# Fitting a nanobody to a JAB domain

A binding site built largely from β-strands poses a problem of shape and solvation. Nonpolar side chains must meet closely enough to exclude water without crowding, while charged groups need either a partner or access to solvent. Here the site belongs to a JAB domain-containing protein from Gammaproteobacteria, and the binder is a 119-residue nanobody. All structures are computer models, and all binding effects are predicted from them rather than measured.

Target sequence: QDKEREYFGAMFLTTQNQLIKFEIIHAGSLNSVDVHPRQIAKLALANNANAVILVHNHPSYSDEPSRADIAITARIKQALELISINTLDHLIVAGREVVSLAEQG

Starting nanobody: EVQLVESGGGVVQPGGSLRLSCAASGFTFSVHAMSWVRQAPGKGPEWVSRIIVDEYFIYYADSVKGRFTISRDNSKNTLYLQMNSLRPEDTALYYCARWNLLTKKIESSSQGTLVTVSS

The two are predicted to dock like this:
């Protein structure tokens, strides 16, 4: 029951897109203002990441991206671009299915 | 060399429990997503459960929700599947797999351990 809680995390990647580390950023109900780009930037720099992929789950929701998902992605992408860190994708995990915002356009 | 070696299968009566283990070596276990998959006789593979990061991103097939629990111990490089309230339809070859969140594909899998649920 509580294993269907919302979590938001980030994959930190090398310049060759190899996974360095997966970090949980936020636990609980999610909206665009609950995920602060400062936290992701701090972790990305601590891991010497060149790129990030954002990941969060929709345990009880559709596998379609929400407006909040799109807004969070844009905010983080803008902030990380200022420090030369690429945001490659935002993956939404809905049980078995994993949806890529980058692949959906 | 990536290796996944499972154990804990066997024969159990309906309503019983089993705990499967999957020992991992040859890669950094803690940064990889892991899945359990099963294949019943004469059927295709069926995804059972996936764990991406500890207890935060854990998912189950509808057929096993409430009965099975996936977990991992990164200090022991071991993945677990606790199976409770077993039913005859849970009879299958169970294997663990390293799953890549970026490519959305299984990268390696174990050979499997047989679970038989019968009187």
């Amino acid at each position: 029951q509580d294993k269907e809680r919302e979590y938001f995390g980030a994959m930190f990647l090398t310049t060759q897109n190899q996974l360095i580390k997966f970090e949980i950023i936020h636990a609980g109900s999610l909206n665009s203002v609950d995920v602060h780009p400062r936290q992701i930037a701090k972790l990305a720099l601590a891991n010497n990441a060149n790129a990030v992929i954002l990941v969060h789950n929709h345990p009880s929701y559709s596998d379609e991206p929400s407006r909040a998902d799109i807004a969070i992605t844009a905010r983080i992408k803008q902030a990380l671009e200022l420090i030369s860190i690429n945001t490659l994708d935002h993956l939404i995990v809905a049980g078995r299915e994993v949806v890529s915002l980058a692949e959906q356009g | 060399e990536v290796q996944l070696v499972e154990s804990g299968g066997g024969v159990v009566q309906p309503g019983g429990s089993l705990r499967l283990s999957c020992a991992a070596s040859g890669f950094t276990f803690s940064v990889h997503a892991m899945s359990w998959v099963r294949q019943a006789p004469g059927k295709g593979p069926e995804w059972v459960s996936r764990i991406i990061v500890d207890e935060y991103f854990i998912y189950y097939a509808d057929s096993v929700k409430g009965r099975f629990t996936i977990s991992r111990d990164n200090s022991k490089n071991t993945l677990y599947l606790q199976m409770n309230s077993l039913r005859p339809e849970d009879t299958a070859l169970y294997y663990c797999a390293r799953w890549n969140l970026l490519t959305k594909k299984i990268e390696s899998s174990s050979q499997g351990t047989l679970v038989t649920v019968s009187s």

Numbering runs sequentially along each chain and follows no antibody convention. Each variant is made from the best design so far, called the incumbent, and is compared with it.

## The CDR loops on the target's strands

The first mutation, F57L, changes a CDR2 phenylalanine that lies against target residues Y7, I24, V55, H56 and N57. When it is introduced, predicted binding weakens, and the starting design remains the incumbent. The variant cannot be placed reliably on the target, so its contacts are unknown. Leucine is also hydrophobic, which suggests that the ring's breadth or flatness matters.

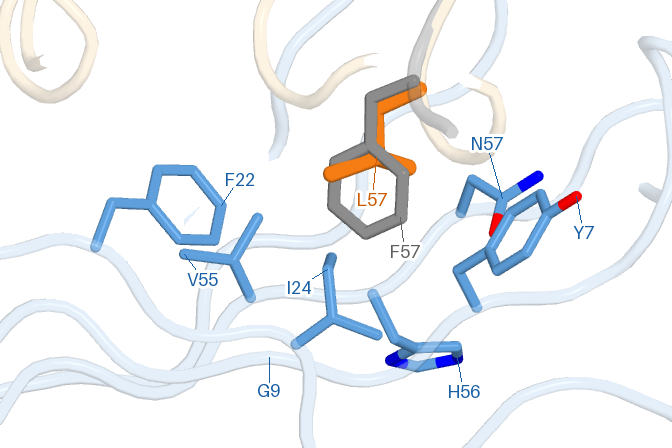
F57L is laid onto the earlier pose, with the old side chain gray, the new one orange, and target residues including Y7, I24 and V55 blue. The close-ups each come from a single predicted structure, whose polar contacts are dashed; the text goes by what most predictions agree on, which may be fewer bonds.

V31S replaces a CDR1 valine that rests on target L19. The model suggests that affinity stays about where it was, and the incumbent is kept. Serine only grazes target L19 and I20, so the valine contact seems to contribute little in this pose.

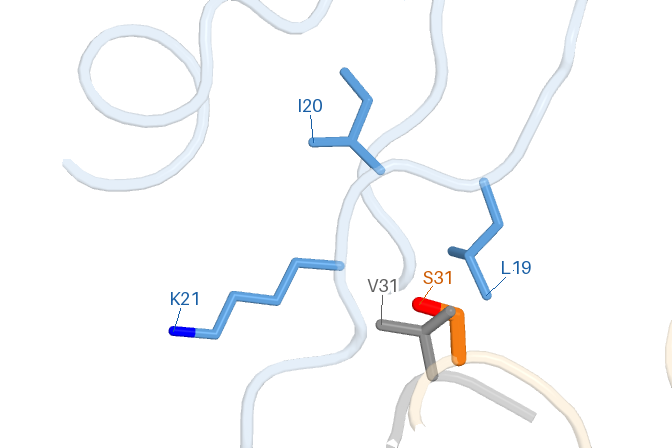
V31S is shown beside target L19, I20 and K21.

F57I/K104Y alters the CDR2 phenylalanine together with a CDR3 lysine that touches target V98 and forms a salt bridge with target E103. Under these mutations, computed affinity goes down, and neither is kept. No dependable pose emerges. Losing either the ring or the charge pair could be responsible.

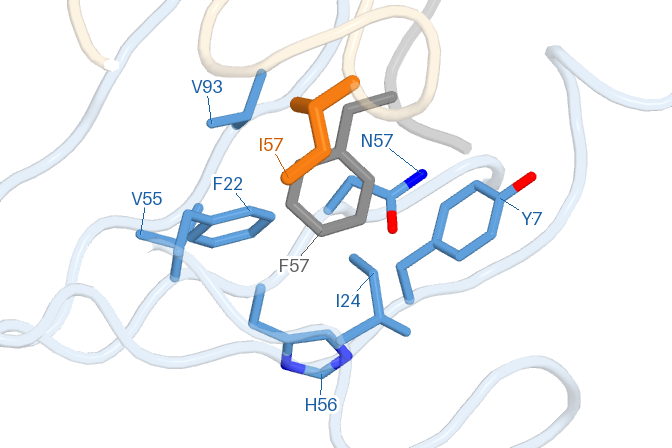
F57I is shown among target residues including Y7, F22, I24 and V55.

V31I/E55D enlarges the side chain on target L19 and shortens an acidic one that has no stable target contact. This variant outperforms the incumbent in predicted binding and replaces it. I31 still meets L19, D55 still lacks a lasting partner, and binder Y59 gains a contact with target Y61. This comparison alone cannot say which mutation helps.

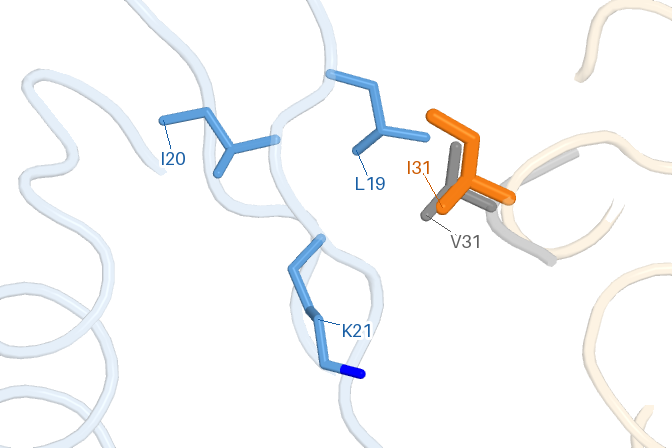
V31I is shown next to target L19, I20 and K21.

Y56N/K104W removes a tyrosine lying on target Y7 and I24, along with the lysine that reaches target V98 and E103. The prediction for the pair is unfavorable, so the incumbent stands. The model finds no trustworthy placement for the variant. Lost aromatic surface, lost charge and the bulk of tryptophan are all plausible causes.

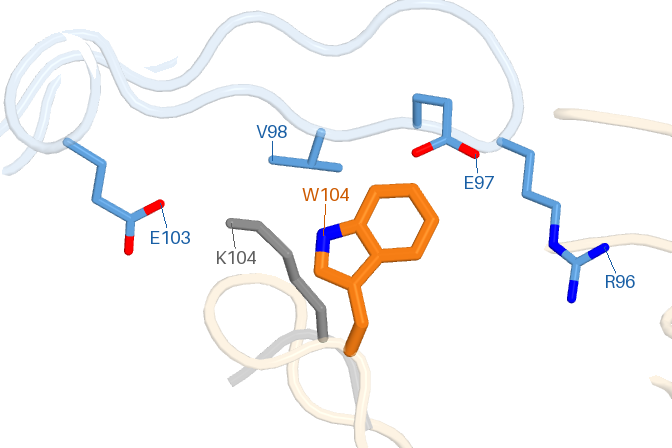
K104W is laid onto the earlier pose near target R96, E97, V98 and E103.

## The L19 loop and the acidic edge

I31V/K104R restores the valine opposite target L19 and exchanges the lysine at target V98 and E103 for another cation. Compared with the incumbent, this binder shows essentially no change in predicted affinity, and it is not adopted. V31 touches L19, while R104 keeps the lysine's contacts and adds a hydrogen bond to the V98 backbone. Elsewhere, binder F57 loses target V55 and H56, and binder L102 loses target M11. Those losses may offset the new bond.

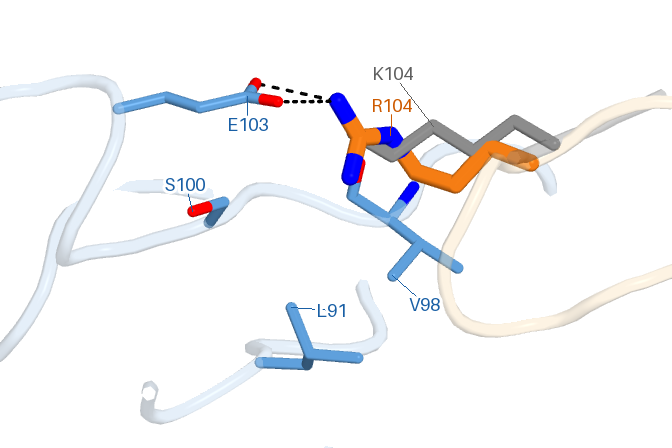
K104R is shown with target L91, V98, S100 and E103.

I31V alone trims the isoleucine on target L19 and leaves the lysine in place. When it is introduced, predicted binding improves greatly, giving a new incumbent. V31 stays on L19, but the pose shifts. Binder S30 now meets L19 too, binder V53 reaches target M11, and binder R50 hydrogen-bonds to the backbone of target G95. Binder F57 gives up target I24, and binder Y59 gives up target Y61 and V93. The gain probably reflects this reseating.

The new incumbent differs from the start only by E55D, which therefore earns the credit for the net improvement, apparently by an indirect route. It differs from the preceding variant only at position 104, so the predictions prefer lysine to arginine there.

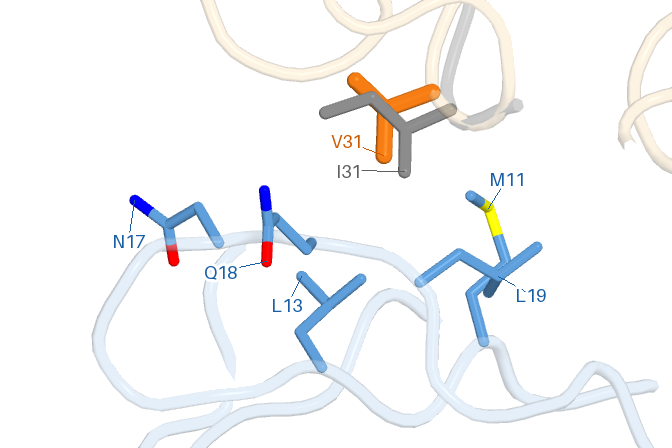
I31V is shown with the old binder laid onto the new pose, near target M11, L13, N17, Q18 and L19.

## CDR3 and its base

W99V/K104W changes a tryptophan that covers target V98 and the lysine, which now pairs with target D89 and lies against S100 and E103. The model suggests that affinity ends up far lower, and the variant is dropped. V99 makes no persistent contact, W104 settles on target L91 and V98, and binder S30 leaves target L19. The new ring apparently cannot make up for the old ring and the salt bridge, though the two mutations' effects cannot be separated.

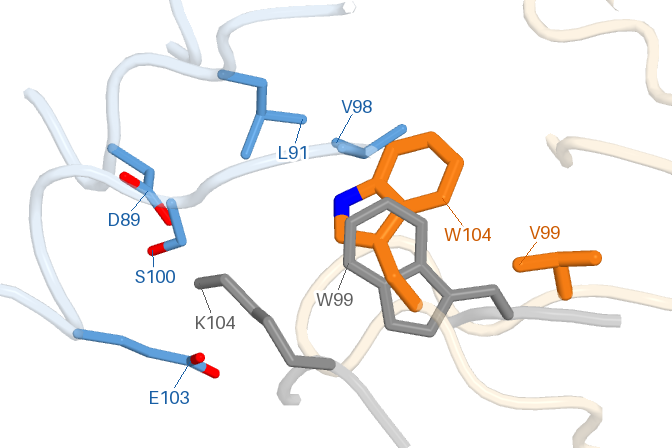
W99V/K104W is shown with target D89, L91, V98, S100 and E103.

I106L swaps one isomer for another at a binder position with no regular target contact. Under this mutation, expected affinity falls, so isoleucine stays. Leucine does not engage the target either, yet the pose moves. Binder I52, F57 and L101 gain target F22, I24 and V98, respectively, while binder S30, V53 and Y56 lose target L19, M11 and F22. Side-chain branching here may influence how CDR3 is held.

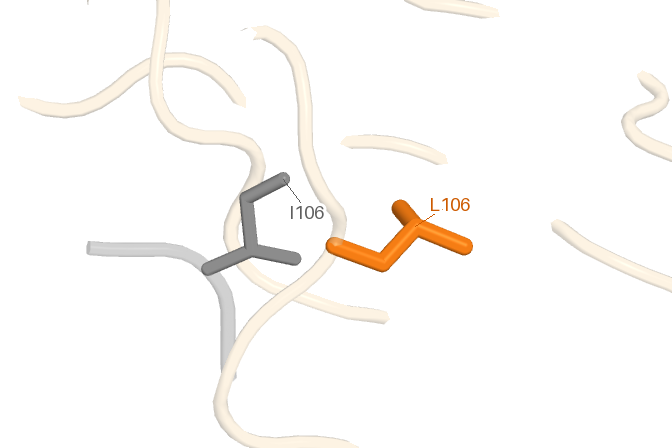
I106L is shown with the old binder laid onto the new pose and no target residue close enough to draw.

E107D shortens the neighboring glutamate, which also has no consistent partner on the target. The variant underperforms the incumbent in modelled binding and is set aside. Aspartate makes no steady contact either, and the contacts do not explain the loss.

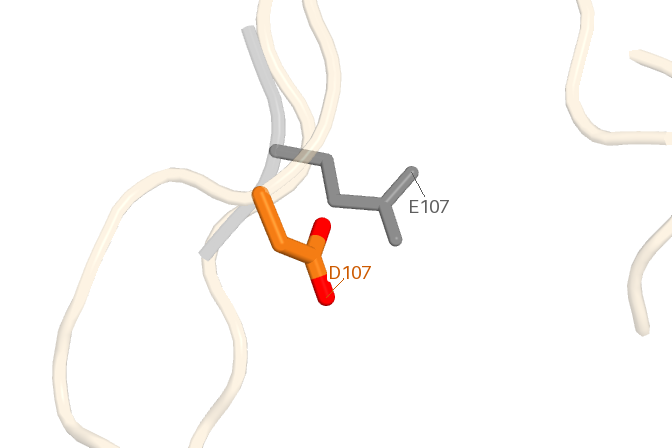
E107D is shown with the old binder laid onto the new pose, too far from the target for any of its residues to appear.

## CDR1 and CDR2 around L19 and F22

D54W puts tryptophan in place of a CDR2 aspartate that only brushes target L19 and F22. The predicted effect is strongly unfavorable, and the incumbent is unchanged. Without a reliable pose, any explanation is tentative, but so large a ring may crowd the interface or distort the loop.

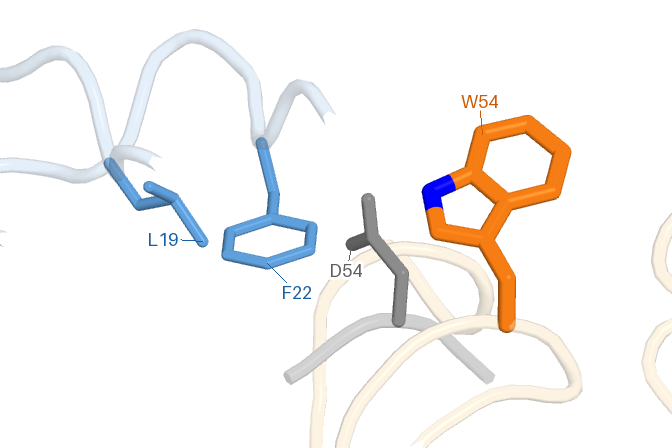
D54W is shown beside target L19 and F22.

Y56F removes the hydroxyl from the tyrosine that sits against target Y7, F22 and I24. Relative to the incumbent, computed affinity shows no real change, and tyrosine is retained. Phenylalanine touches the same residues, suggesting that the ring does the work and the hydroxyl is dispensable.

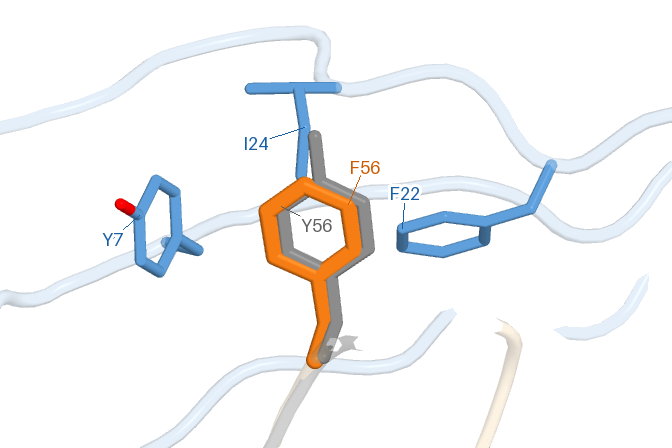
Y56F is shown against target Y7, F22 and I24.

V31S is now made in the reseated incumbent, where the valine still contacts target L19. When it is introduced here, predicted binding weakens, and valine stays. Serine forms a hydrogen bond to the L19 backbone, which perhaps fails to repay the lost nonpolar contact and the cost of shedding water. The same mutation is neutral in the starting design, so its effect appears to depend on the surrounding pose.

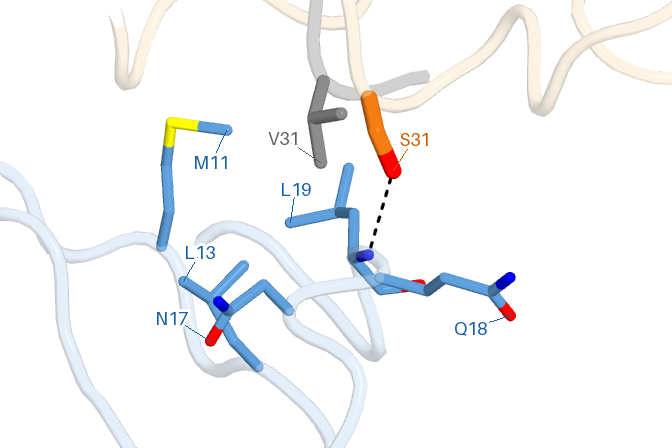
V31S is shown near target M11, L13, N17, Q18 and L19.

I52L/F57M changes an isoleucine that lightly touches target V55, V93 and V98, and the ring nestled among target Y7, F22, V55, H56, N57 and V93. The model puts affinity far lower than before, and both mutations are discarded. L52 meets V93, but M57 holds only Y7, V55 and H56. The pose shifts, bringing binder V53 to target I24 and binder L101 to target V55 and V98. Binder S30 and V53 lose target L19 and M11, and binder R50 loses its bond to target G95. The result fits a need for a ring at 57, although I52L may share the blame.

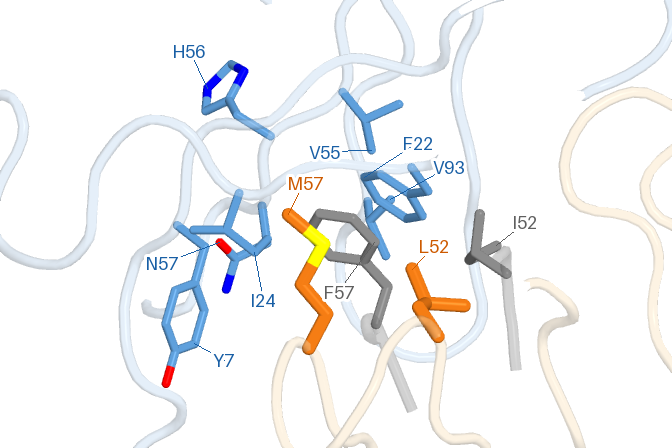
I52L/F57M is shown among target residues including Y7, F22, V55, H56 and V93.

D54V replaces the aspartate at the fringe of target L19 and F22 with a small, branched, nonpolar residue. Under this mutation, predicted affinity goes up, and the variant becomes the incumbent. V54 has no sustained target contact, but binder S30 gains a hydrogen bond to the backbone of target L19. Removing a charge near nonpolar surface may help, provided the replacement is compact, as tryptophan is not. A subtle change in loop shape is also possible.

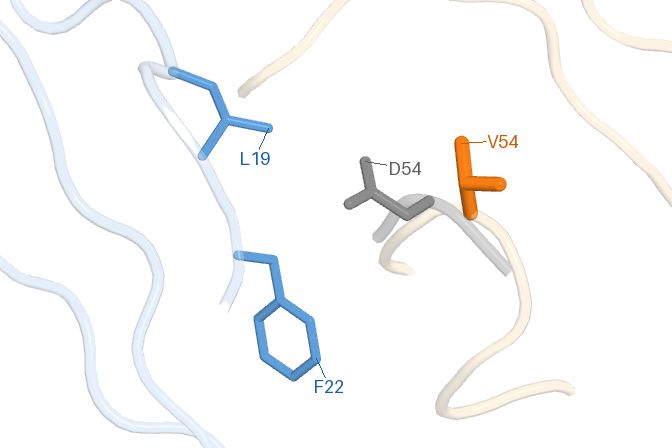
D54V is shown near target L19 and F22.

## The strand surface at M11, F22 and Y7

V53M lengthens a binder side chain that sits against target M11 and F22. In predicted binding this variant falls far short of the incumbent, which is kept. Methionine retains F22 but loses M11, and the pose changes. Binder V31, I52 and Y59 pick up target L19, V93 and Y61, while binder T28 and S30 lose their hold on target Q18 and L19. The longer chain probably fits poorly where valine sits, displacing CDR1 as well.

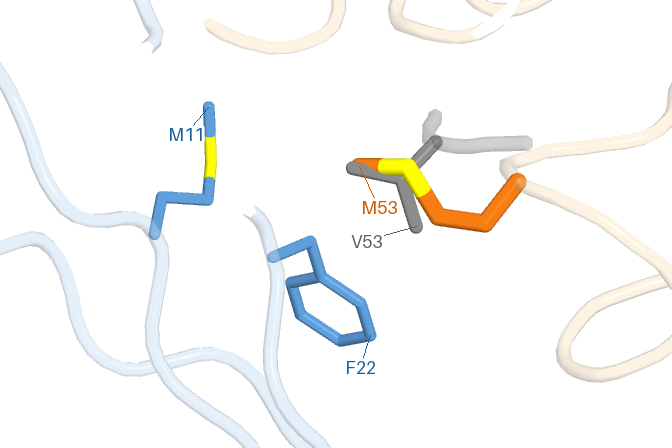
V53M is shown with target M11 and F22.

Y56E/Y59G removes two binder tyrosines, the first lying on target Y7, F22 and I24 and the second on target G95 and R96. The computed effect is strongly unfavorable, and neither mutation is carried forward. E56 reaches only Y7, and G59 scarcely meets G95. Lost ring surface and a charge beside nonpolar residues are likely costs, but their shares are unknown.

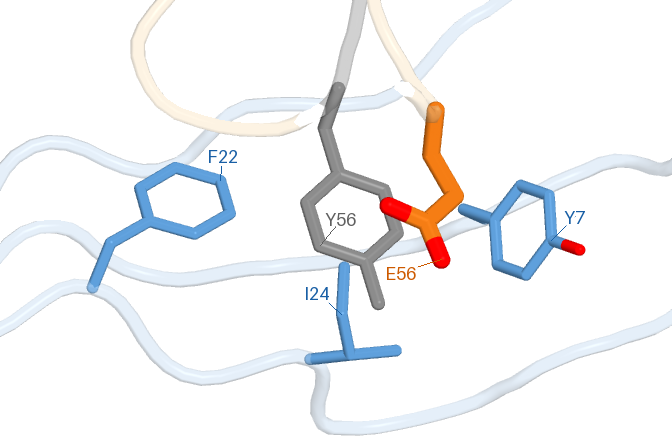
Y56E is shown beside target Y7, F22 and I24.

Y56W enlarges the ring that contacts target Y7, F22 and I24. Compared with the incumbent, this binder shows a large loss of predicted affinity, so tyrosine remains. Tryptophan keeps Y7 and I24 but misses F22. Since phenylalanine is tolerated, the position seems to select for ring size and shape beyond aromatic character alone.

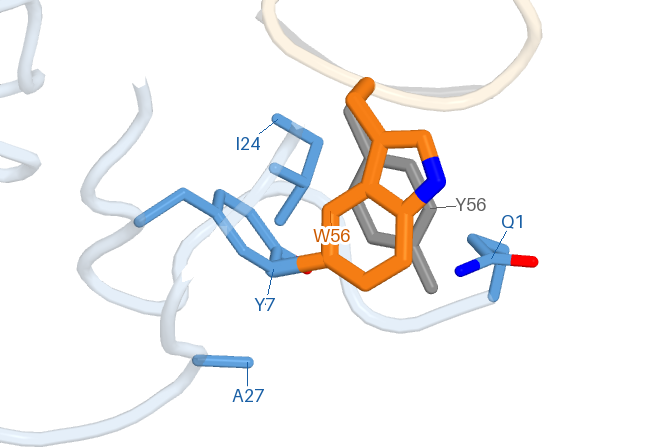
Y56W is shown with the old binder laid onto the new pose, near target Q1, Y7, I24 and A27.

## The whole interface

The best design overall carries D54V/E55D, with position 31 back at its original valine. Its modelled interface is confident, and it is predicted to bind far better than the start.

Final nanobody: EVQLVESGGGVVQPGGSLRLSCAASGFTFSVHAMSWVRQAPGKGPEWVSRIIVVDYFIYYADSVKGRFTISRDNSKNTLYLQMNSLRPEDTALYYCARWNLLTKKIESSSQGTLVTVSS

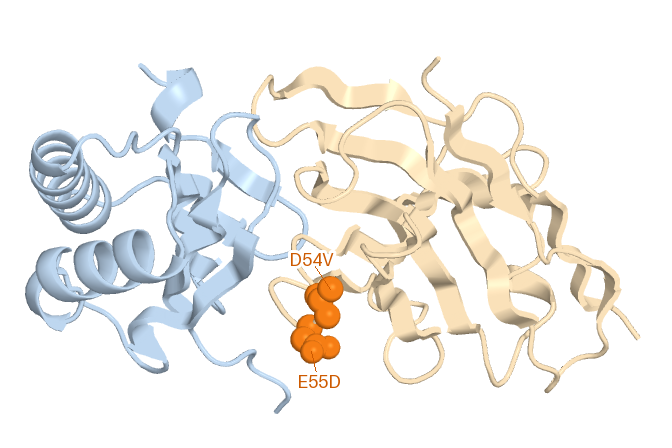
The final complex is shown with the target pale blue, the binder pale orange, and the side chains changed by D54V/E55D as orange spheres.

The predictions favor a binder that covers this target's strands with closely fitted nonpolar side chains. In CDR2, that means a compact valine at 53 against target M11 and F22, tyrosine or phenylalanine at 56 over target Y7, F22 and I24, and phenylalanine at 57 reaching from target Y7 to V55 and V93. In CDR3, W99, L101 and L102 extend the cover to target V98, M11, L91 and I53, though none is tested alone.

Around this core, the favored design pairs lysine 104 with target D89, uses S30 and R50 to hydrogen-bond to the target backbone, and rests W47 and Y59 on target R96. Valine is preferred at 31, as are valine at 54 and aspartate at 55, although the latter two make no steady target contact.

The predictions argue against tryptophan at 54 or 56, methionine at 53, and aliphatic replacements at 57. They also favor keeping I106 and E107, where even conservative mutations away from the target lower the expected affinity.